A binder for this site on a bacterial coil-containing protein faces a mixed chemical problem. The surface is built from helices on which methionines and aliphatic side chains lie among charged groups, most of them acidic. Covering the nonpolar patches releases water favorably, but burying a neighboring carboxylate is costly unless it receives a polar partner.

The target sequence is: MSEEVIKELEQRMAEIETLKSELWEQGQYDPMMEAEYWDCQIVIKQMKEGDQADVSDLEQKKHNGMIAAQQQIHKAAQEKK

The binder is a nanobody (VHH), which starts as: EVQLVESGGGVVQPGRSLRLSCAASGFHFSFYTMHWVRQAPGKGLEWIGNIGMRGGTFYNPSLKSLVTISRDDSTNTLYLQMNSLRAEDTAIYYCARSSSSSTDPSLFDYWGKGTLVTVSS

Predicted complex (target, then binder):
């Protein structure tokens, strides 16, 4: 197990969380940032629990979060008009 | 030390296809989102697209139908497939690593030297 890789992924998640809190209301937190956040969670779980780890809940959260980010982008763009 | 080396560029005729490669070393390639960026003569950088740790891709909407990005984590290699090439696709093509979730090329931390693609009859 590479503890070094897990720490790096956790740092990326923290950076994305900070960006989300800054960018969400402006419609600038995009689905790609959300996808990376949850992919970090999924990969960490797989490294800790093995390749057969059940990640279905995390995949659903990724999907839902990407949709929500896209919807917020559209909402913010409409309100600026 | 992080190194990214592009290859596969050259002179091709319009309408042809070309596949570029990017060999990565010095870091855990499979855990990074990787990007392709190009710069046409006299123009700024144009983000082409990326591919994430689990193979998800995002593309510049203006290029989406013309390019495909893939990765092979067993060989630490990133690929860009380009189809139906046009003269305006002449550019230096770079692969880059992101340390953030941005598609703004000014925020990418490691870049290759680039490979020149010239589309000419």
């Amino acid at each position: 197990m590479s503890e070094e890789v897990i720490k790096e992924l956790e740092q990326r998640m923290a950076e994305i969380e900070t960006l989300k809190s800054e960018l969400w209301e402006q419609g600038q937190y995009d689905p790609m940032m959300e996808a990376e956040y949850w992919d970090c969670q999924i990969v960490i779980k797989q490294m800790k629990e093995g390749d057969q780890a059940d990640v279905s809940d995390l995949e659903q959260k990724k999907h839902n979060g990407m949709i929500a980010a896209q919807q917020q982008i559209h909402k913010a763009a409409q309100e600026k008009k | 030390e992080v190194q990214l080396v592009e290859s596969g560029g050259g002179v091709v005729q319009p309408g042809r296809s070309l596949r570029l490669s990017c060999a990565a070393s010095g870091f855990h390639f499979s855990f990074y989102t990787m990007h392709w960026v190009r710069q046409a003569p006299g123009k700024g950088l144009e983000w082409i697209g990326n591919i994430g740790m689990r193979g998800g891709t995002f593309y510049n909407p203006s290029l989406k139908s013309l390019v495909t990005i893939s990765r092979d984590d067993s060989t630490n290699t990133l690929y860009l497939q380009m189809n139906s090439l046009r003269a305006e696709d002449t550019a230096i093509y770079y692969c880059a690593r992101s340390s953030s979730s941005s598609t703004d090329p000014s925020l990418f931390d490691y870049w290759g030297k680039g490979t020149l693609v010239t589309v000419s009859s």

Every structure and every effect on binding described here comes from computation, not from experiment. Residues are numbered sequentially along each chain, not by an antibody scheme.

In the binder's CDR1, His28 and Phe31 lie against target Val5, and Tyr32 hydrogen-bonds to target Glu8. In CDR2, Met53 and Arg54 sit beside target Asp39 and Val43, while Phe58 covers target Met32 and Met66. CDR3 meets target Met32, Met33 and Glu36. This design serves as the current lead until a mutant surpasses it, and only such a mutant passes on its edits.

R54I leaves the binder's predicted hold on the target looser than that of the current lead. Binder Arg54 lies along target Asp39, Ile42 and Val43 and forms salt bridges with Asp39 and Glu59, despite the like charge of target Lys62 nearby. The mutant cannot be placed reliably, but isoleucine presumably offers too little nonpolar contact to repay the lost ion pairing.

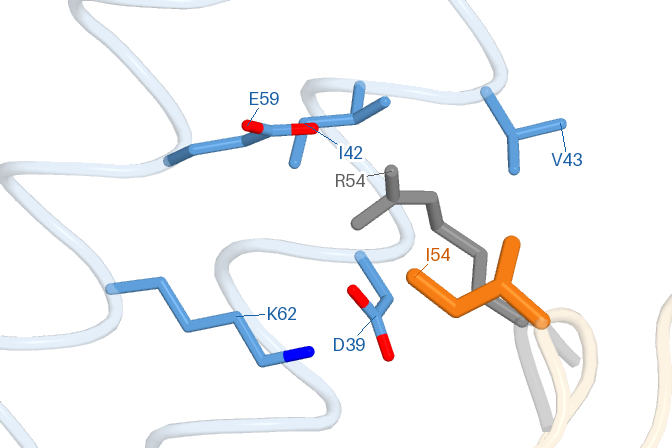
R54I laid onto the earlier pose, with the old side chain gray, the new one orange, and target Asp39, Ile42, Val43, Glu59 and Lys62 blue. Each close-up shows one of several predicted models, with close polar atoms joined by dashes; the text goes by what most predictions agree on, which may be fewer bonds.

Y32P and T33P together modify CDR1, and the computed affinity falls. In the current lead, Tyr32 engages target Glu8 and Arg12, while Thr33 only grazes target Glu36. The mutant's binding geometry is uncertain. Consecutive prolines remove the phenol and restrict the backbone, and either effect could be responsible.

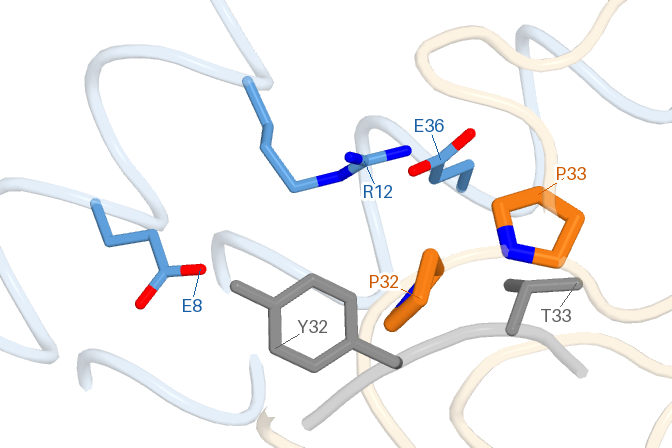
Y32P and T33P, with target Glu8, Arg12 and Glu36.

The S100F mutant is predicted to bind the target better. Serine at this CDR3 position makes only glancing contact with target Glu36, whereas phenylalanine rests against target Glu15 and Ile16. The ring probably buries helical surface that serine is too short to reach. This mutant becomes the current lead.

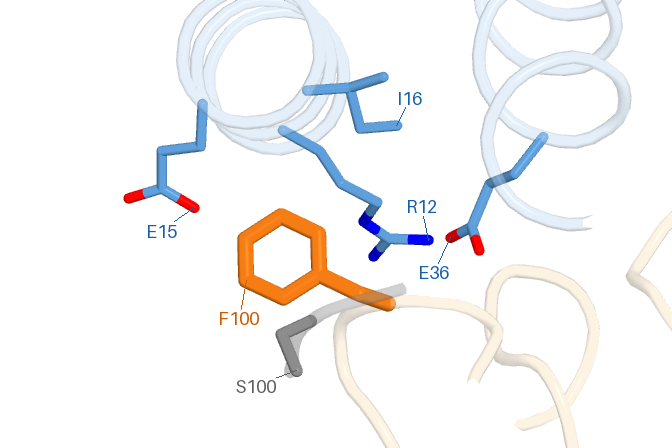
S100F, with target Arg12, Glu15, Ile16 and Glu36.

What is modeled next is R54K, and it appears to impair binding. Lysine still touches target Asp39 and finds a hydrogen bond to target Gln46, but it gives up the salt bridges and the contact with target Ile42 and Val43. Positive charge alone seems insufficient, perhaps because spanning these carboxylates takes the reach and broad guanidinium group of arginine.

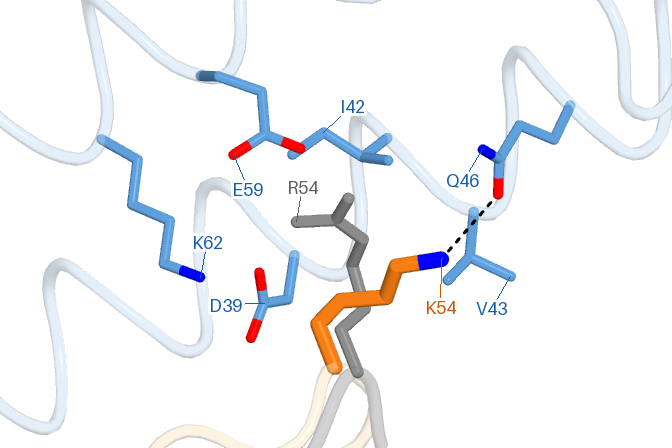
R54K, with target Asp39, Ile42, Val43, Gln46 and Glu59.

If the binder undergoes H28V and Y32H, its complex is expected to form less readily. In the current lead, His28 lies against target Met1 and Val5, but valine finds no lasting partner. Binder His32 merely brushes target Glu8 and Arg12, without tyrosine's hydrogen bond, and binder Phe31 parts from target Met47. Both replacements are smaller, and either may loosen CDR1.

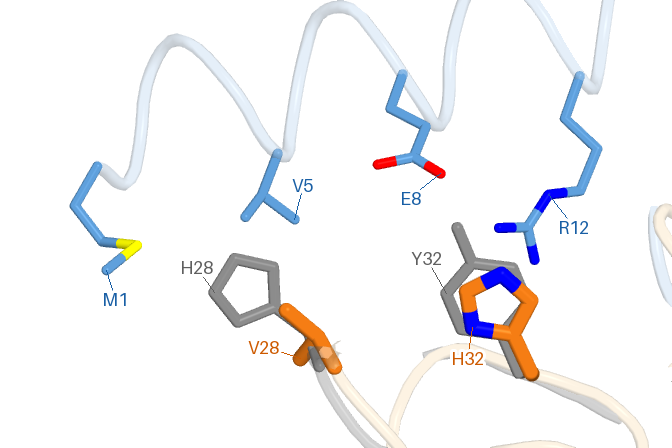
H28V and Y32H, with target Met1, Val5, Glu8 and Arg12.

With M53H installed, the nanobody is predicted to be a far inferior binder. Its Met53 nestles among target Leu9, Asp39, Cys40 and Val43, a largely nonpolar setting suited to a flexible thioether. No dependable arrangement emerges for the mutant, whose rigid, polar imidazole probably matches neither the shape nor the chemistry there.

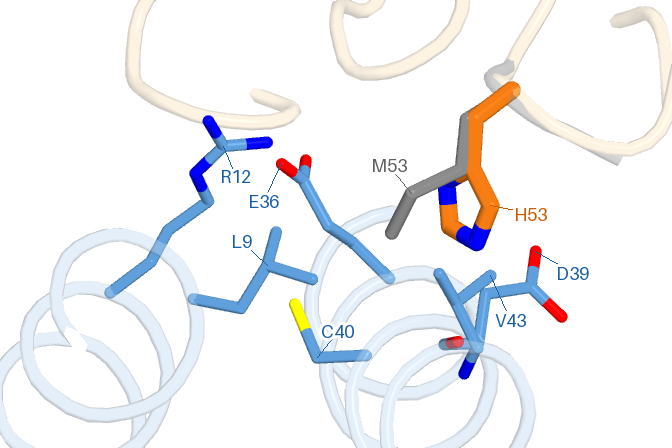
M53H laid onto the earlier pose, with target Leu9, Asp39, Cys40 and Val43.

H28I with R54K leaves the modeled grip on the target much looser. The edits replace the binder's histidine beside target Met1 and Val5 and its salt-bridging arginine, and the resulting contacts are unresolved. Since R54K alone costs less in the same background, isoleucine seems to add a penalty, at least in this pairing.

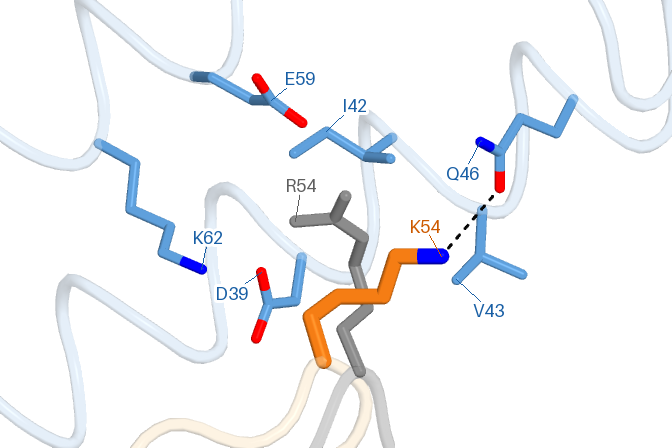
R54K in the double mutant, with target Asp39, Gln46, Glu59 and Lys62.

Through Y32N and S99H the binder changes in CDR1 and CDR3, and its predicted affinity rises. Binder Ser99 uses its backbone to hydrogen-bond to target Arg12, whereas His99 bonds to target Glu15. Binder Asn32 loses the bond to target Glu8 and scarcely reaches Arg12, and binder Phe31 leaves target Met47. The histidine's new bond may outweigh these losses, although neither edit is tested alone. Both pass into the current lead.

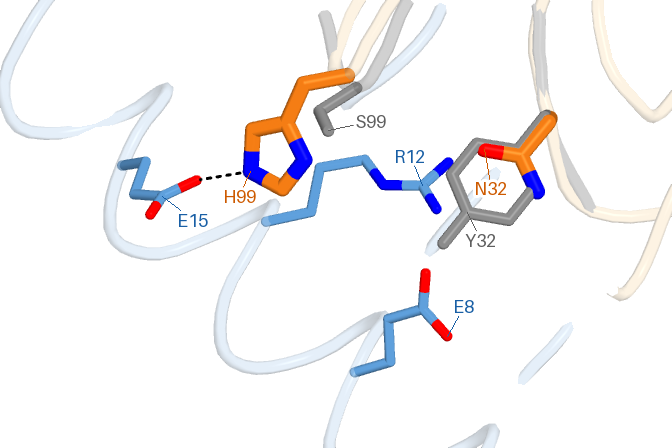
Y32N and S99H, with target Glu8, Arg12 and Glu15.

The mutant carrying F58V and S102N binds the target worse in the model. Binder Phe58 spans target Met32 and Met66, but valine reaches only Met32. At binder position 102, a faint contact with target Met32 gives way to faint ones with Asp30 and Met33. Binder Ser101 gains a hydrogen bond to target Glu36, while binder Thr103 loses target Met32. Poorer coverage of the methionines is a plausible cause.

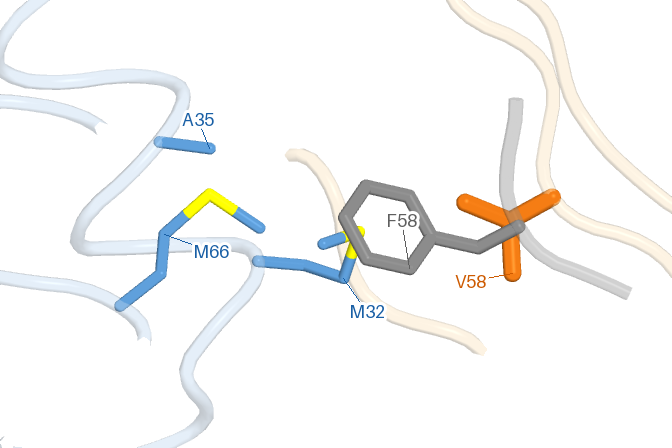
F58V, with target Met32, Ala35 and Met66.

R54H and T103L are modeled together, and they appear to impair binding severely. In the current lead, Thr103 rests on target Met32 and Arg54 pairs with target Asp39 and Glu59. Histidine is shorter and mostly neutral, so it is unlikely to sustain that pairing. Without a trustworthy structure, the leucine's share is unknown.

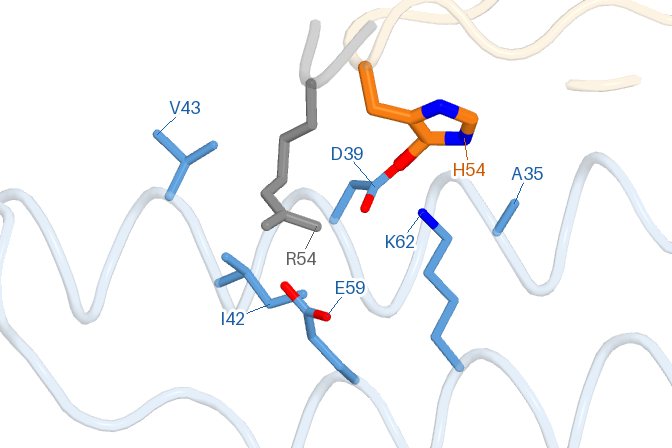
R54H, with target Ala35, Asp39, Ile42, Val43 and Glu59.

If the binder takes on N32Y and R54G, the complex is predicted to form far less readily. Tyrosine could in principle improve on asparagine's slight contact with target Arg12, but glycine deletes the whole side chain that bridges target Asp39 and Glu59. That deletion is the likelier cause, though the mutant settles into no clear orientation.

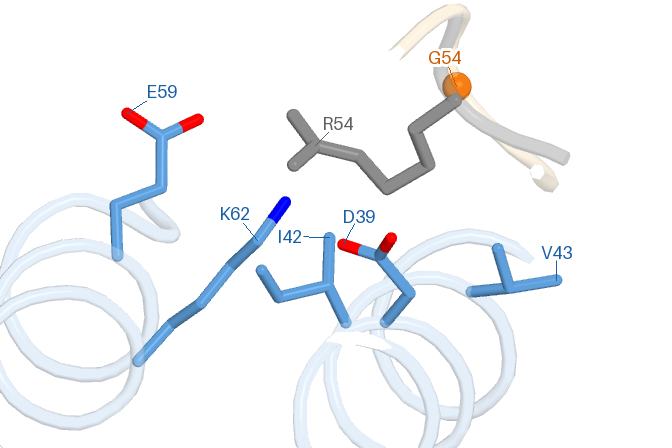
R54G laid onto the earlier pose, with target Asp39, Ile42, Val43 and Glu59.

With R54S and S101T installed, the design is computed to be a much poorer binder. In the current lead, Ser101 fits against target Met32 and Glu36, with a backbone hydrogen bond to the latter. Threonine's extra methyl might crowd that fit, and serine has neither the charge nor the length of arginine. The modeled complex is too uncertain to confirm either idea.

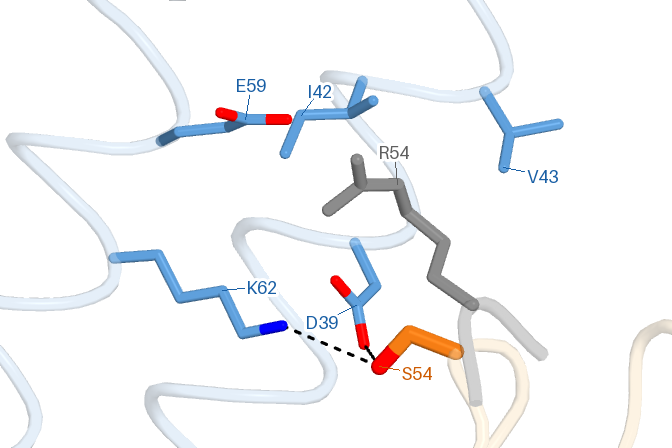
R54S, with target Asp39, Ile42, Val43 and Glu59.

F58L and H99K leave the predicted hold far looser than that of the current lead. Leucine keeps no stable contact where phenylalanine covers target Met32 and Met66, and binder Thr103 also slips off Met32. Lysine trades histidine's hydrogen bond for marginal contact with target Arg12, Glu15 and Glu36. Keeping a nonpolar side chain and adding a complementary charge apparently cannot make up for lost fit.

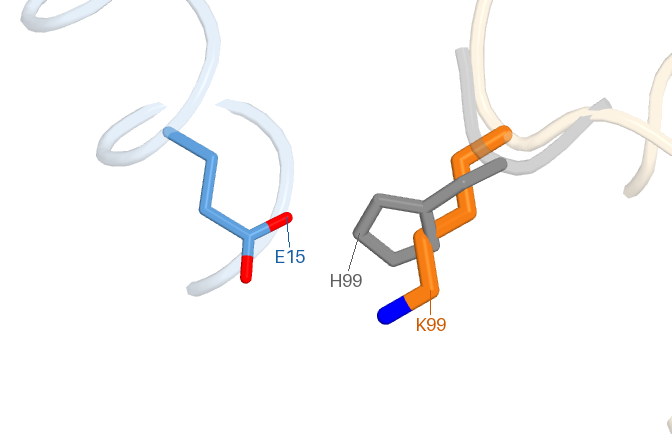
H99K, with target Glu15.

H28F and R54Y bring new aromatic rings into CDR1 and CDR2, and the computed affinity falls steeply. Binder His28 touches target Val5, which phenylalanine might also do, but neutral tyrosine cannot reproduce arginine's salt bridges. The mutant's placement is doubtful, and the effects of the two edits cannot be separated.

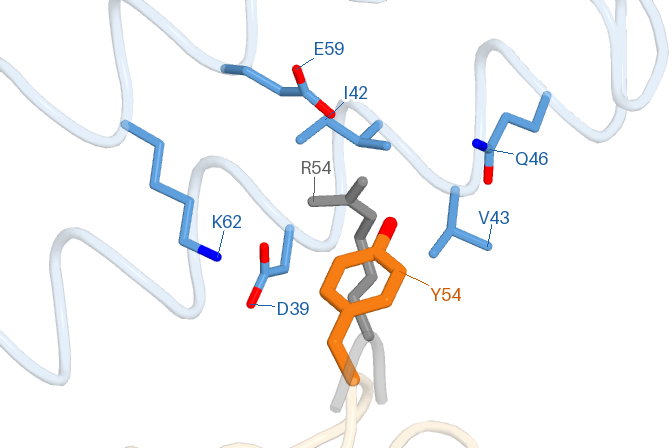
R54Y, with target Asp39, Ile42, Val43, Gln46 and Glu59.

The F100Y mutant is predicted to bind the target about as well. In the current lead, Phe100 lies against target Arg12, Ile16 and Leu19, of which tyrosine retains only Leu19. These contacts do not explain the unchanged outcome, and phenylalanine stays in place.

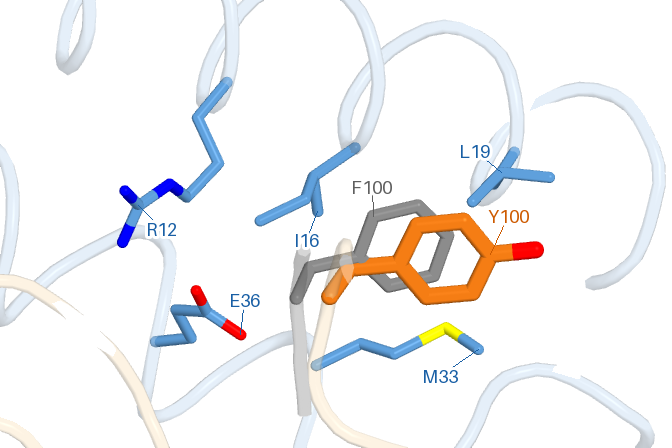
F100Y, with target Arg12, Ile16, Leu19, Met33 and Glu36.

What is modeled here is F31I with N32Y, and the pair appears to enhance binding. Binder Phe31 touches target Val5 and Val43, whereas isoleucine settles along a single helix, on target Val5, Glu8 and Leu9, and keeps the backbone hydrogen bond to Arg12. The restored binder Tyr32 bonds to target Glu8 and lies against both Glu8 and Arg12. Binder Phe58 loses target Met66, but a closer fit of CDR1 seems to more than compensate. Both edits enter the current lead.

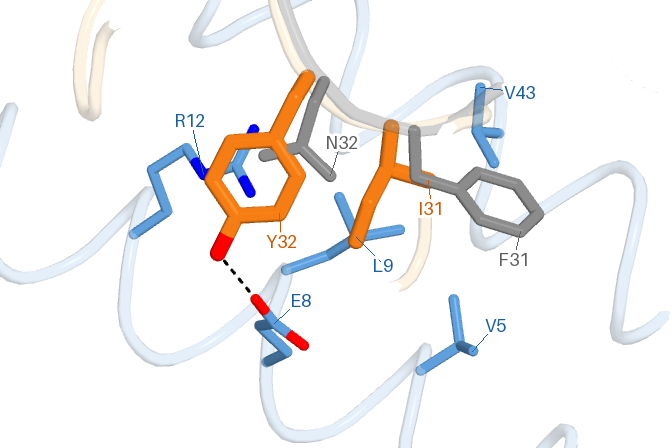
F31I and N32Y, with target Val5, Glu8, Leu9, Arg12 and Val43.

If the binder undergoes S30F and G52M, its complex is expected to form more readily. Neither original residue has a persistent partner. Now Phe30 in CDR1 covers target Val5, and Met52 in CDR2 reaches target Ala35, Glu36 and Met66. Binder Phe58 also regains target Met66 and extends to Ala69 and Gln70. The gain probably reflects added burial, in unknown shares, and this mutant becomes the current lead.

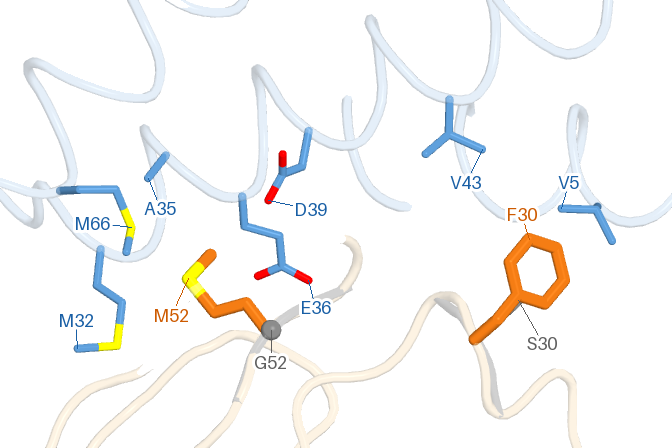
S30F and G52M, with the old binder laid onto the new pose, beside target Val5, Ala35, Glu36 and Met66.

This design is the best of the series. It differs from the start by S30F, F31I, G52M, S99H and S100F, and it is predicted to bind far better, through a confidently modeled interface.

Its sequence is: EVQLVESGGGVVQPGRSLRLSCAASGFHFFIYTMHWVRQAPGKGLEWIGNIMMRGGTFYNPSLKSLVTISRDDSTNTLYLQMNSLRAEDTAIYYCARSHFSSTDPSLFDYWGKGTLVTVSS

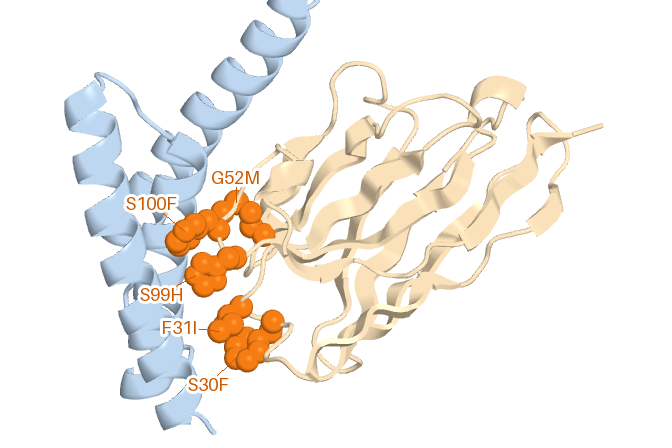
The whole final complex, with the target pale blue, the binder pale orange, and side chains that differ from the start as orange spheres.

The predictions favor a binder that combines well-placed polar groups with broad nonpolar coverage. In CDR2, they call for arginine at 54 to pair with target Asp39 and Glu59, since every mutant lacking it fares worse. They also favor flexible methionine at 53 against target Leu9, and a large ring at 58 over target Met32 and Met66. In CDR3, position 100 suits an aromatic side chain, either phenylalanine or tyrosine, near target Leu19.

Other preferences rest on paired edits and are less certain. On the binder, these are Phe30 and Ile31 alongside His28 around target Val5, Met52 toward target Met66, and Tyr32 and His99 as hydrogen-bond partners for target Glu8 and Glu15, respectively. The binder's small Ser101 and Thr103 complete the contact around target Met32. The models argue against prolines at binder positions 32 and 33, histidine at 53, smaller aliphatic residues at 58, and lysine chosen merely because the opposing surface is acidic.